# Designing a minibinder against a Comamonadaceae toxin

The target is a toxin from Comamonadaceae, or possibly one domain of it.

Target sequence: MSSGYALSPLAQADLSDIWDYSYSQWGAGLADAYVLAIHEACEGLVTAMANGRLAGQSAEHIRVGYRKQIVGSHLVFFTCKLMGAVDVVRILNQRMDVAAHF

Starting binder sequence: MKNPMAEKILKELKKRRTSPAVMLAIWIRRELKENGSISAETIRKLVKRLENSSPSIREQYKPEFPEFYRLIDENE

Folding the sequences together gives this model.
């Protein structure tokens, strides 16, 4: 039975912040659509792993076992667990000094 | 305060770590921020909107939606 992805407490806060910023810039409709796009990208990681594909790109220079996936202007940092589970550890803007947030 | 229900629901949603739980929590917090309060009926409408927001949310997290309704019912 495949499992989906789970958001760490910090990734939950990241996503909330992303929604709030997007809402302030473009309104609720576009904010919802952007957060849903991030969700769909995360489900794509689960699907890729279920099909035997190595999803995203290595982020091991940040931490061993970390991978990253670009979605819009953000990077989804994740780890892969047994049975194809994906743990999303952070969702950070591409222009941030990402090492400082780990 | 008029929002103890919402705070208890938000606490329970935080434990789930799933995208629908996080999105529902985001929408509840926004309603509280904009309106100062939220009713159980409004939260139920948000749950339905979330369920219908994308096929992947509905299909991959199908068992969660009855649990969200139960959570609202238990804290109303």
């Amino acid at each position: 039975m495949s499992s989906g992805y789970a958001l760490s407490p910090l990734a939950q806060a990241d996503l909330s912040d992303i929604w709030d910023y997007s809402y302030s810039q473009w309104g609720a409709g576009l904010a919802d659509a952007y957060v849903l796009a991030i969700h769909e990208a995360c489900e794509g990681l689960v699907t890729a792993m279920a099909n035997g594909r190595l999803a995203g790109q290595s982020a091991e220079h940040i931490r061993v076992g970390y991978r990253k996936q670009i979605v819009g202007s953000h990077l989804v940092f994740f780890t892969c667990k047994l049975m194809g589970a994906v743990d999303v550890v952070r969702i950070l803007n591409q222009r941030m000094d990402v090492a400082a947030h780990f | 305060m008029k929002n103890p229900m919402a705070e208890k629901i938000l606490k329970e949603l935080k434990k789930r770590r799933t995208s629908p739980a996080v999105m529902l929590a985001i929408w509840i917090r926004r309603e509280l921020k904009e309106n100062g309060s939220i009713s159980a009926e409004t939260i139920r409408k948000l749950v339905k909107r979330l369920e219908n927001s994308s096929p992947s949310i509905r299909e991959q997290y199908k068992p969660e939606f009855p649990e969200f309704y139960r959570l609202i019912d238990e804290n109303e």

Every structure and binding outcome described here was predicted by computation, and none was measured in an assay.

## The binder loop and the target's Leu7

In the first step, after the replacements Arg17→Lys + Arg49→Leu + Ile57→Met, the binder showed a large predicted loss in affinity relative to the running best, at this point the starting design. The binder's Arg17, in the loop after helix 1, had rested against the target's Ala6 and Leu7, hydrogen-bonding to the Leu7 backbone through both its own backbone and its side chain. Binder residues Arg49 and Ile57 had only grazed the target. Lysine keeps arginine's charge but lacks its broad hydrogen-bonding head, which may have mattered, although the variant had no reliable pose in which to check.

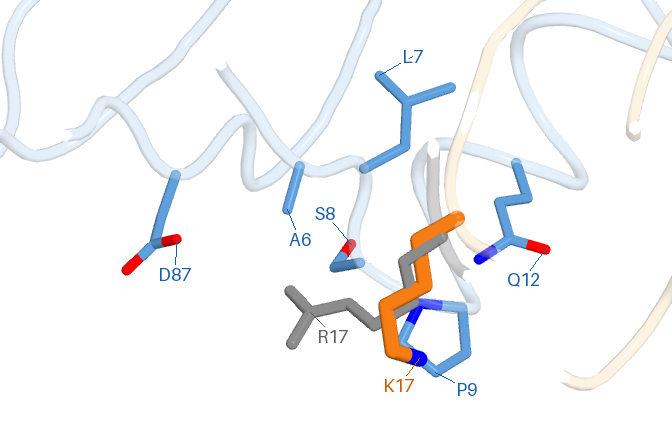
Arg17→Lys near the target's Ala6, Leu7 and Gln12, with the old side chain in gray, the new one in orange and target residues in blue. The close-ups each come from a single predicted structure, whose polar contacts are dashed; only those that persist from model to model count as bonds in the text.

When Lys14→Glu + Arg17→Val was introduced, the prediction was looser binding. Glu14 lost the faint touch that Lys14 had made on the target's Gln12. Val17 kept the backbone pairing with Leu7 and lay against the target's Ala6 and Gln12, but its hydrocarbon side chain could not reproduce arginine's hydrogen bond. Contacts along binder helix 2 also rearranged, and Trp27 lost its hydrogen bond to the target's Asp32. The missing polar contacts plausibly outweighed the new ones.

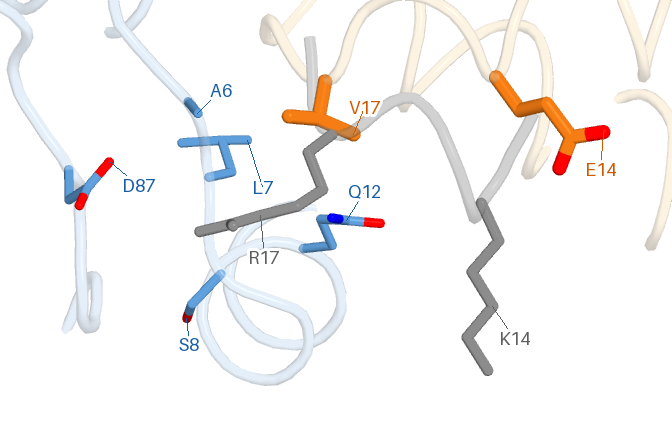
Arg17→Val + Lys14→Glu beside the target's Ala6, Leu7 and Gln12.

Benchmarked against the running best, the Lys14→Tyr + Val22→Ile variant ranked far lower for predicted binding. The binder's Val22, on helix 2, had nestled against the target's Gln12 and Leu15. Isoleucine adds only one carbon, but that can crowd a close fit, and tyrosine placed a bulky ring on helix 1 as well. With no dependable model of the complex, crowding remained a guess.

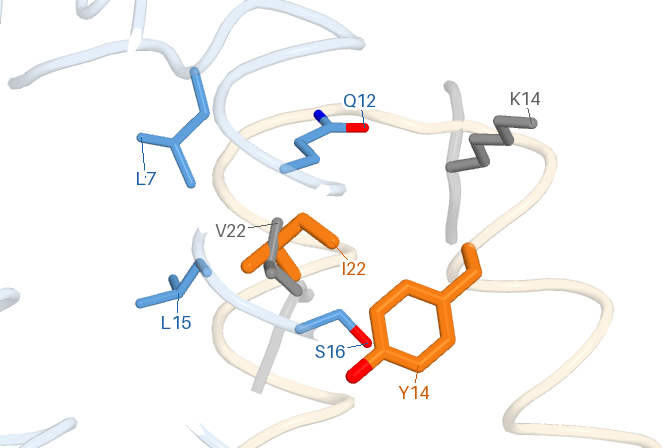
Val22→Ile + Lys14→Tyr with the target's Leu7, Gln12 and Leu15.

Our model estimated that Lys14→Thr + Arg17→Ile + Ile57→Val sharply diminished binding. It could not place the variant with any certainty. Lys14 and Ile57 had been marginal contacts, the latter near the target's Leu36 and His39, so the clearest chemical loss was at binder position 17, where isoleucine had no side-chain donor to offer the Leu7 backbone.

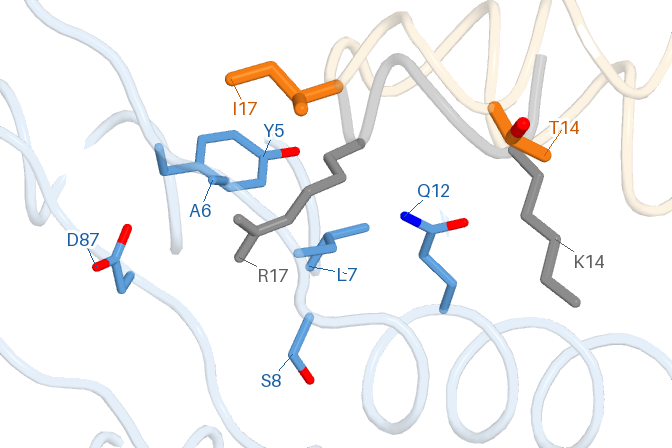
Arg17→Ile + Lys14→Thr near the target's Ala6, Leu7 and Gln12.

## Helix 2 and the target's aromatic residues

With Lys14→Leu + Arg17→Trp + Arg30→His, the binder was expected to bind much less tightly. The binder's Arg30 had lain across the target's Trp19 and Tyr23, where a long, positively charged side chain can suit the aromatic faces. Histidine is shorter and mostly neutral, while tryptophan put a rigid ring system in place of the flexible Arg17. No trustworthy pose emerged to separate these effects, and the starting design remained the running best.

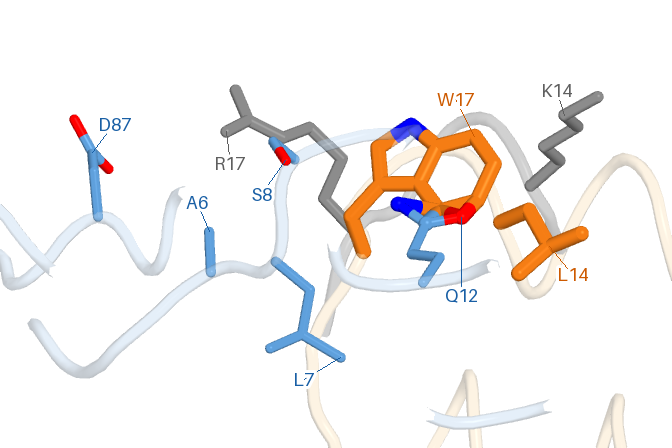
Arg17→Trp + Lys14→Leu beside the target's Ala6, Leu7 and Gln12.

After Lys14→Val + Arg30→Lys + Gln60→Lys, the binder showed a predicted gain in affinity over the running best. Val14 hydrogen-bonded through its backbone to the target's Gln12, and Lys30 preserved the packing on Trp19 and Tyr23. On binder helix 4, Gln60 had only brushed the target's Glu43, whereas Lys60 formed a salt bridge with it. That charge pair was an appealing explanation, though the step did not isolate it. All three replacements were carried forward.

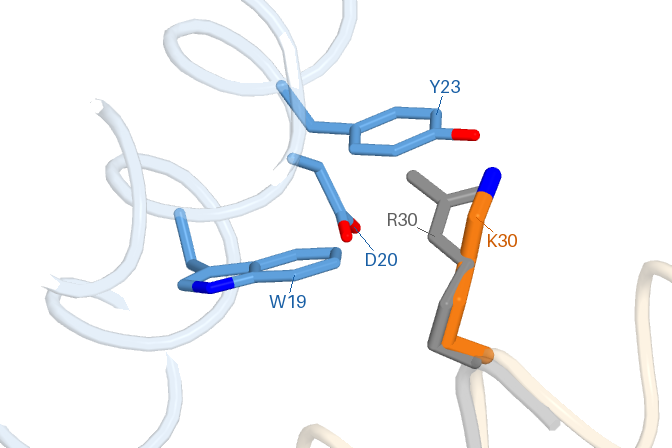
Arg30→Lys beside the target's Trp19, Asp20 and Tyr23.

## Helix 4 and the target's His39, Glu40 and Glu43

Introducing Ser56→Glu + Ile57→Ala gave a prediction of much looser binding. In the running best, Ser56 hydrogen-bonded to the target's His39 and Glu40, and Ile57 leaned on His39. Glutamate would bring a negative charge up to Glu40, and alanine would remove most of the surface covering the histidine. Either could explain why the variant found no convincing binding position.

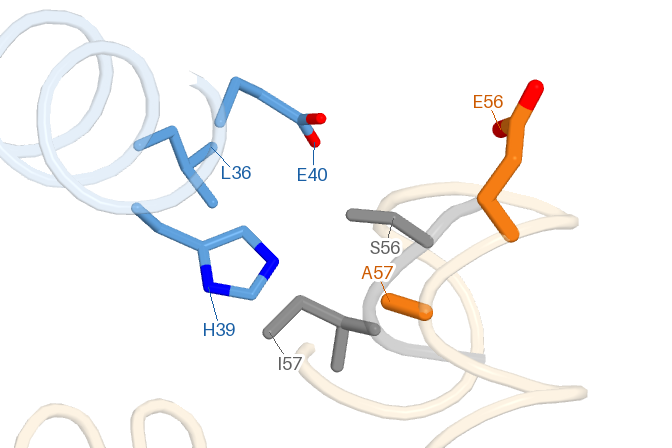
Ser56→Glu + Ile57→Ala, overlaid on the earlier design's pose, with the target's Leu36, His39 and Glu40.

Set against the running best, the Arg17→Leu + Tyr61→Glu variant ranked far lower for modelled binding. Tyr61, on binder helix 4, had lain against the target's His39 and hydrogen-bonded to Glu43. Glutamate offered no ring and would probably repel Glu43, while Leu17 gave up the side-chain bond to Leu7. Separate parts of the interface were thus altered at once, and the resulting pose was too uncertain to interpret.

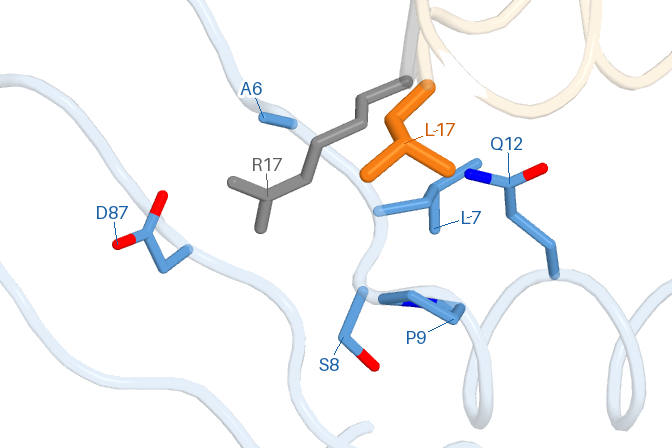
Arg17→Leu, overlaid on the earlier design's pose, near the target's Ala6, Leu7 and Gln12.

## Helix 3 and the target's Asp32

Our model estimated that Arg49→Lys + Glu51→Gln boosted binding. By now the binder's Arg49, on helix 3, formed a salt bridge with the target's Asp32, and Lys49 retained it. Binder position 51 made no lasting contact as either glutamate or glutamine, so the contacts did not explain the gain. Removing a negative charge may have suited this acidic target surface. Both replacements joined the running best.

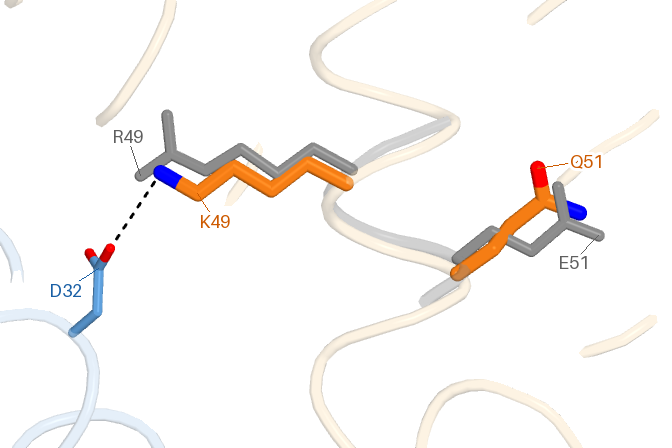
Arg49→Lys + Glu51→Gln, shown with the target's Asp32.

## The start of helix 2

With Ser19→Ala + Val22→Ala, the binder was expected to bind more tightly. Ser19 had packed against and hydrogen-bonded to the target's Tyr5 and His39, while Ala19 kept only the packing on His39. Val22 had pressed against the target's Leu7, Gln12 and Leu15, which Ala22 merely skimmed. Meanwhile the binder's Ile26 gained contact with Leu15. Smaller side chains may have let the helix settle better, and alanine also favors helical structure. The pair was kept, a reminder that a design can give up contacts and still improve in prediction.

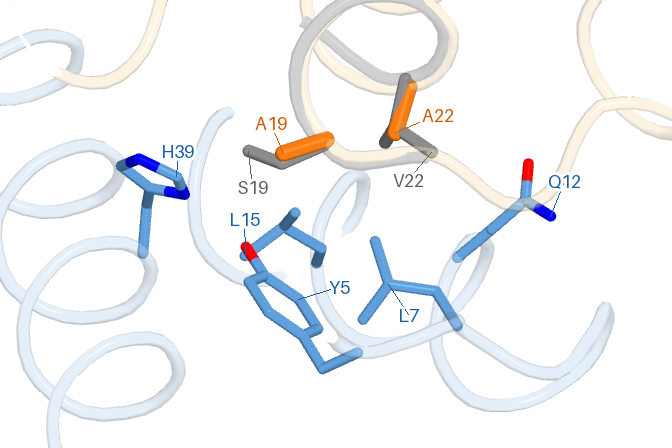
Ser19→Ala + Val22→Ala among the target's Tyr5, Leu7, Gln12, Leu15 and His39.

## The target's acidic residues and the pocket by Leu15

After Lys49→Gln + Tyr61→Arg, the binder showed a large computed loss in affinity. Neutral Gln49 no longer held the target's Asp32. Arg61 turned tyrosine's hydrogen bond with Glu43 into a salt bridge, but other packing fell away: binder Ile26 from target Leu15, Trp27 from Trp19, and Lys60 from Glu43. Neither the new charge pair nor a new contact between binder Met23 and Asp32 appeared to compensate.

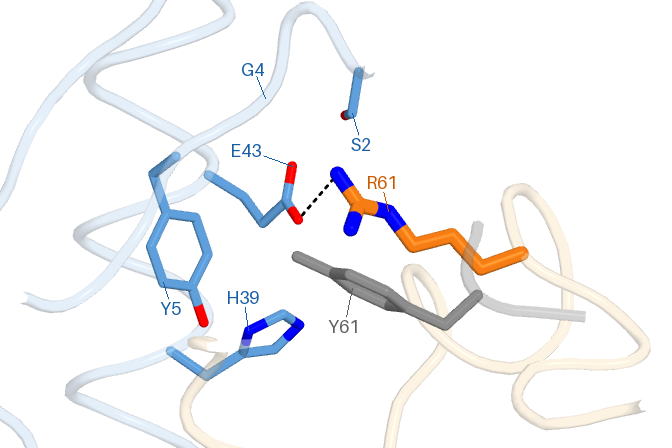
Tyr61→Arg near the target's Tyr5, His39 and Glu43.

When Ala22→Arg + Lys45→Glu was introduced, much looser binding was predicted. Ala22 had sat just within reach of the target's Leu7, Gln12 and Leu15, a largely nonpolar spot that was probably too cramped for arginine. The binder's Lys45, on helix 3, had no persistent contact, though reversing its charge could have disfavored an acidic partner. The model gave no credible complex to distinguish these possibilities.

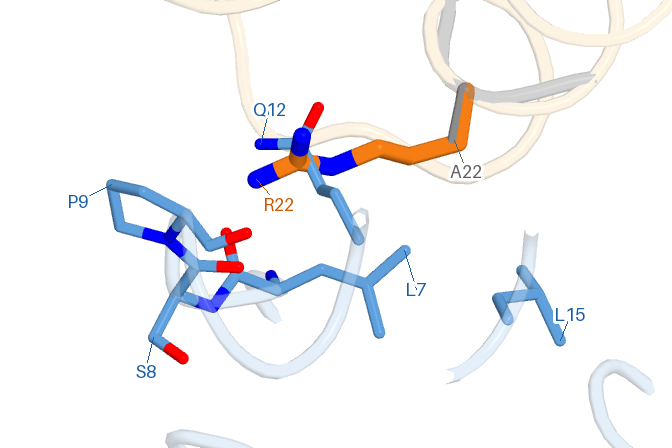
Ala22→Arg, overlaid on the earlier design's pose, with the target's Leu7, Gln12 and Leu15.

## Polar contacts from Leu7 to Glu40

Compared with the running best, the Arg17→Ala + Lys49→Phe + Ser56→Thr variant ranked far lower for predicted binding. Alanine removed the group that bonded to the target's Leu7 backbone, and phenylalanine removed the charge that paired with Asp32. Threonine retained a hydroxyl but added a methyl group where Ser56 had met the target's His39 and Glu40. The binder's placement was unresolved, so the cost of this subtler change could not be judged.

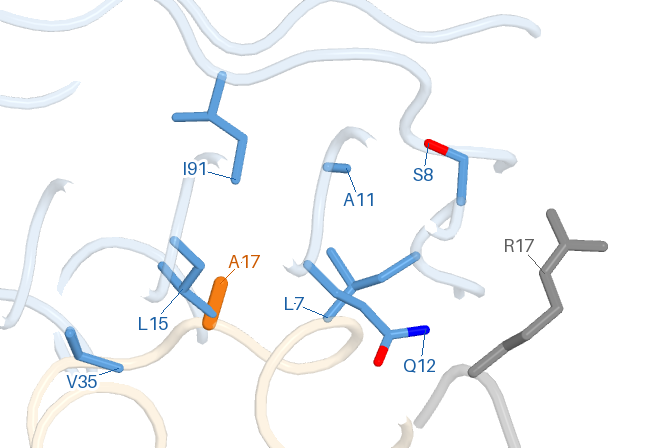
Arg17→Ala, overlaid on the earlier design's pose, near the target's Leu7, Ser8 and Gln12.

Our model estimated that Leu13→Ala + Arg17→Asp greatly diminished binding. Ala13, on binder helix 1, lost leucine's glancing contact with the target's Gln12. Asp17 touched Ala6 and kept the backbone pairing with Leu7, but not the side-chain bond, as expected of a carboxylate that cannot donate to a backbone carbonyl. Binder residues Thr18 and Ala19 gained contacts with the target's Tyr5, and Pro20 with His39, while Ile26 left Leu15 and Ser56 lost its bond to His39. As with Val17, backbone pairing alone seemed insufficient.

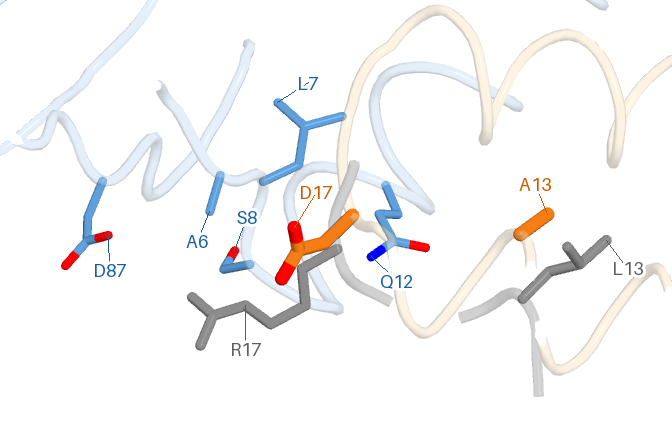
Arg17→Asp + Leu13→Ala beside the target's Ala6, Leu7 and Gln12.

With Arg17→Val + Glu34→Asp + Ile57→Ser, the binder was expected to bind far less tightly. Glu34, on binder helix 2, had hydrogen-bonded to the target's Tyr23, and aspartate, one carbon shorter, might not reach. Serine offered little to cover His39. Val17 had appeared before in a variant with a milder predicted loss and an interpretable pose. This variant had no such pose, which suggested that the accompanying replacements mattered, although the background had changed too.

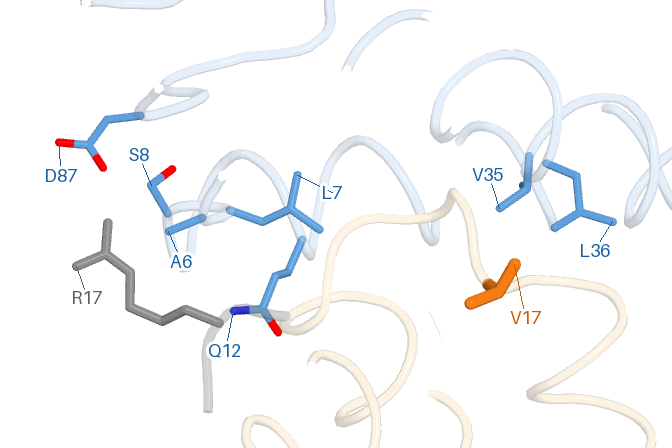
Arg17→Val, overlaid on the earlier design's pose, near the target's Ala6, Leu7 and Gln12.

## The target's Trp19, Asp32 and Gln12

After Arg17→Ile + Lys30→Thr + Lys49→Gln, the binder showed a steep predicted loss in affinity. Each replacement exchanged a long, positive side chain for a neutral one. Threonine was probably too short to lie across the target's Trp19 and Tyr23, and the other two removed the groups that engaged the Leu7 backbone and formed the Asp32 salt bridge. No reliable docking arrangement was found.

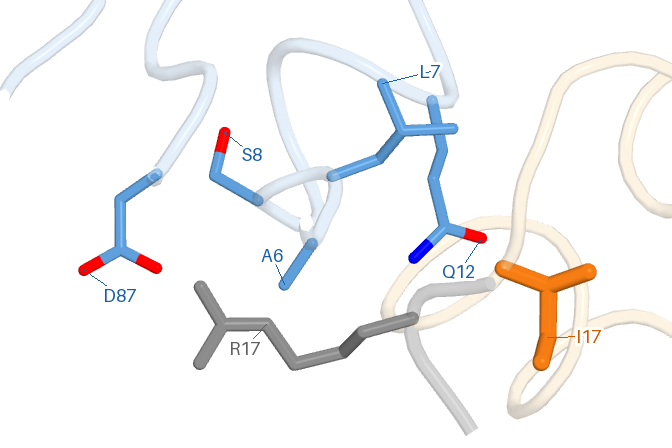
Arg17→Ile, overlaid on the earlier design's pose, with the target's Ala6, Leu7 and Gln12.

Introducing Ile26→Met + Lys49→Val led to a prediction of much looser binding. Met26, in the middle of binder helix 2, touched the same target residues as isoleucine had: Leu15, Ser16 and Trp19. Val49, however, lost hold of Asp32, and the whole binder shifted. Binder residues 18 to 20 gained contacts with the target's Tyr5 and His39, while Ser56 lost its bonds to His39 and Glu40 and Ile57 came off His39. The missing salt bridge or methionine's different shape may have unseated helix 4.

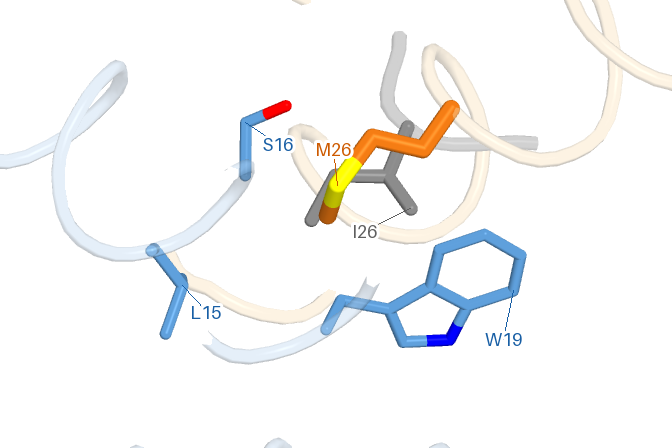
Ile26→Met against the target's Leu15, Ser16 and Trp19.

Benchmarked against the running best, the Arg17→Gln + Ala22→Gln + Lys49→Asn variant ranked far lower for computed binding. Amides can hydrogen-bond, but Gln17 had less reach toward the target's Leu7 than arginine, and Asn49 had no charge for Asp32. Gln22 added polar bulk beside the target's Leu7 and Leu15. These were inferences from chemistry, since the variant's pose remained undetermined.

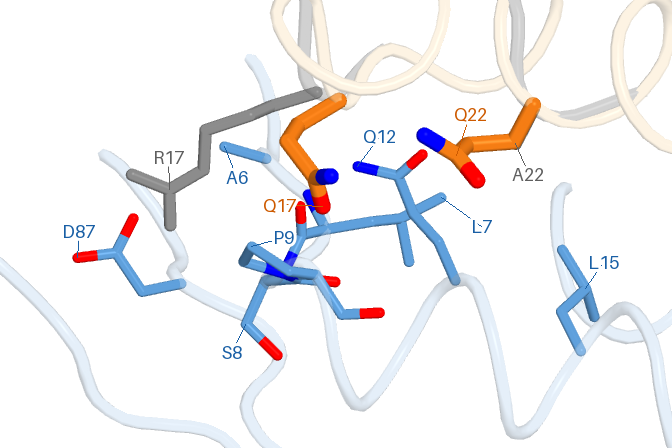
Arg17→Gln + Ala22→Gln, overlaid on the earlier design's pose, near the target's Leu7, Gln12 and Leu15.

## What the target wants from a binder

The best design overall carried Lys14→Val + Ser19→Ala + Val22→Ala + Arg30→Lys + Arg49→Lys + Glu51→Gln + Gln60→Lys. It ranked far above the starting design for predicted binding, and its interface was modelled with confidence.

Best binder sequence: MKNPMAEKILKELVKRRTAPAAMLAIWIRKELKENGSISAETIRKLVKKLQNSSPSIREKYKPEFPEFYRLIDENE

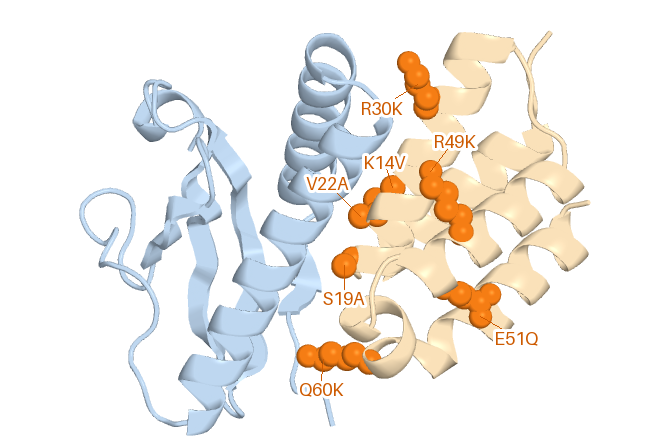
The whole final complex, with the target in pale blue, the binder in pale orange and the side chains that differ from the start as orange spheres.

The predictions favored a core along binder helix 2: Met23 on the target's Val35 and Leu36, Ile26 on Leu15, Ser16 and Trp19, and Trp27 on Trp19 with a hydrogen bond to Asp32. They favored small side chains at binder positions 19 and 22, a long, positive one at 30 across the target's Trp19 and Tyr23, and retention of Glu34 to reach Tyr23.

Around that core, they favored arginine at binder position 17 for the target's Leu7 backbone, with Val14 bonding through its backbone to Gln12. They also favored lysines at 49 and 60 opposite the target's Asp32 and Glu43. Along the same target helix, the preferred binder residues were Ser53 against Leu36, a small hydroxyl at 56 for His39 and Glu40, isoleucine at 57 over His39, and tyrosine at 61 for Glu43.

Because replacements always came in groups, these preferences are patterns rather than isolated effects. The predictions argued against replacing Arg17, enlarging position 22, neutralizing position 49, shortening positions 30 or 57, and placing acidic side chains opposite the target's Glu40 and Glu43.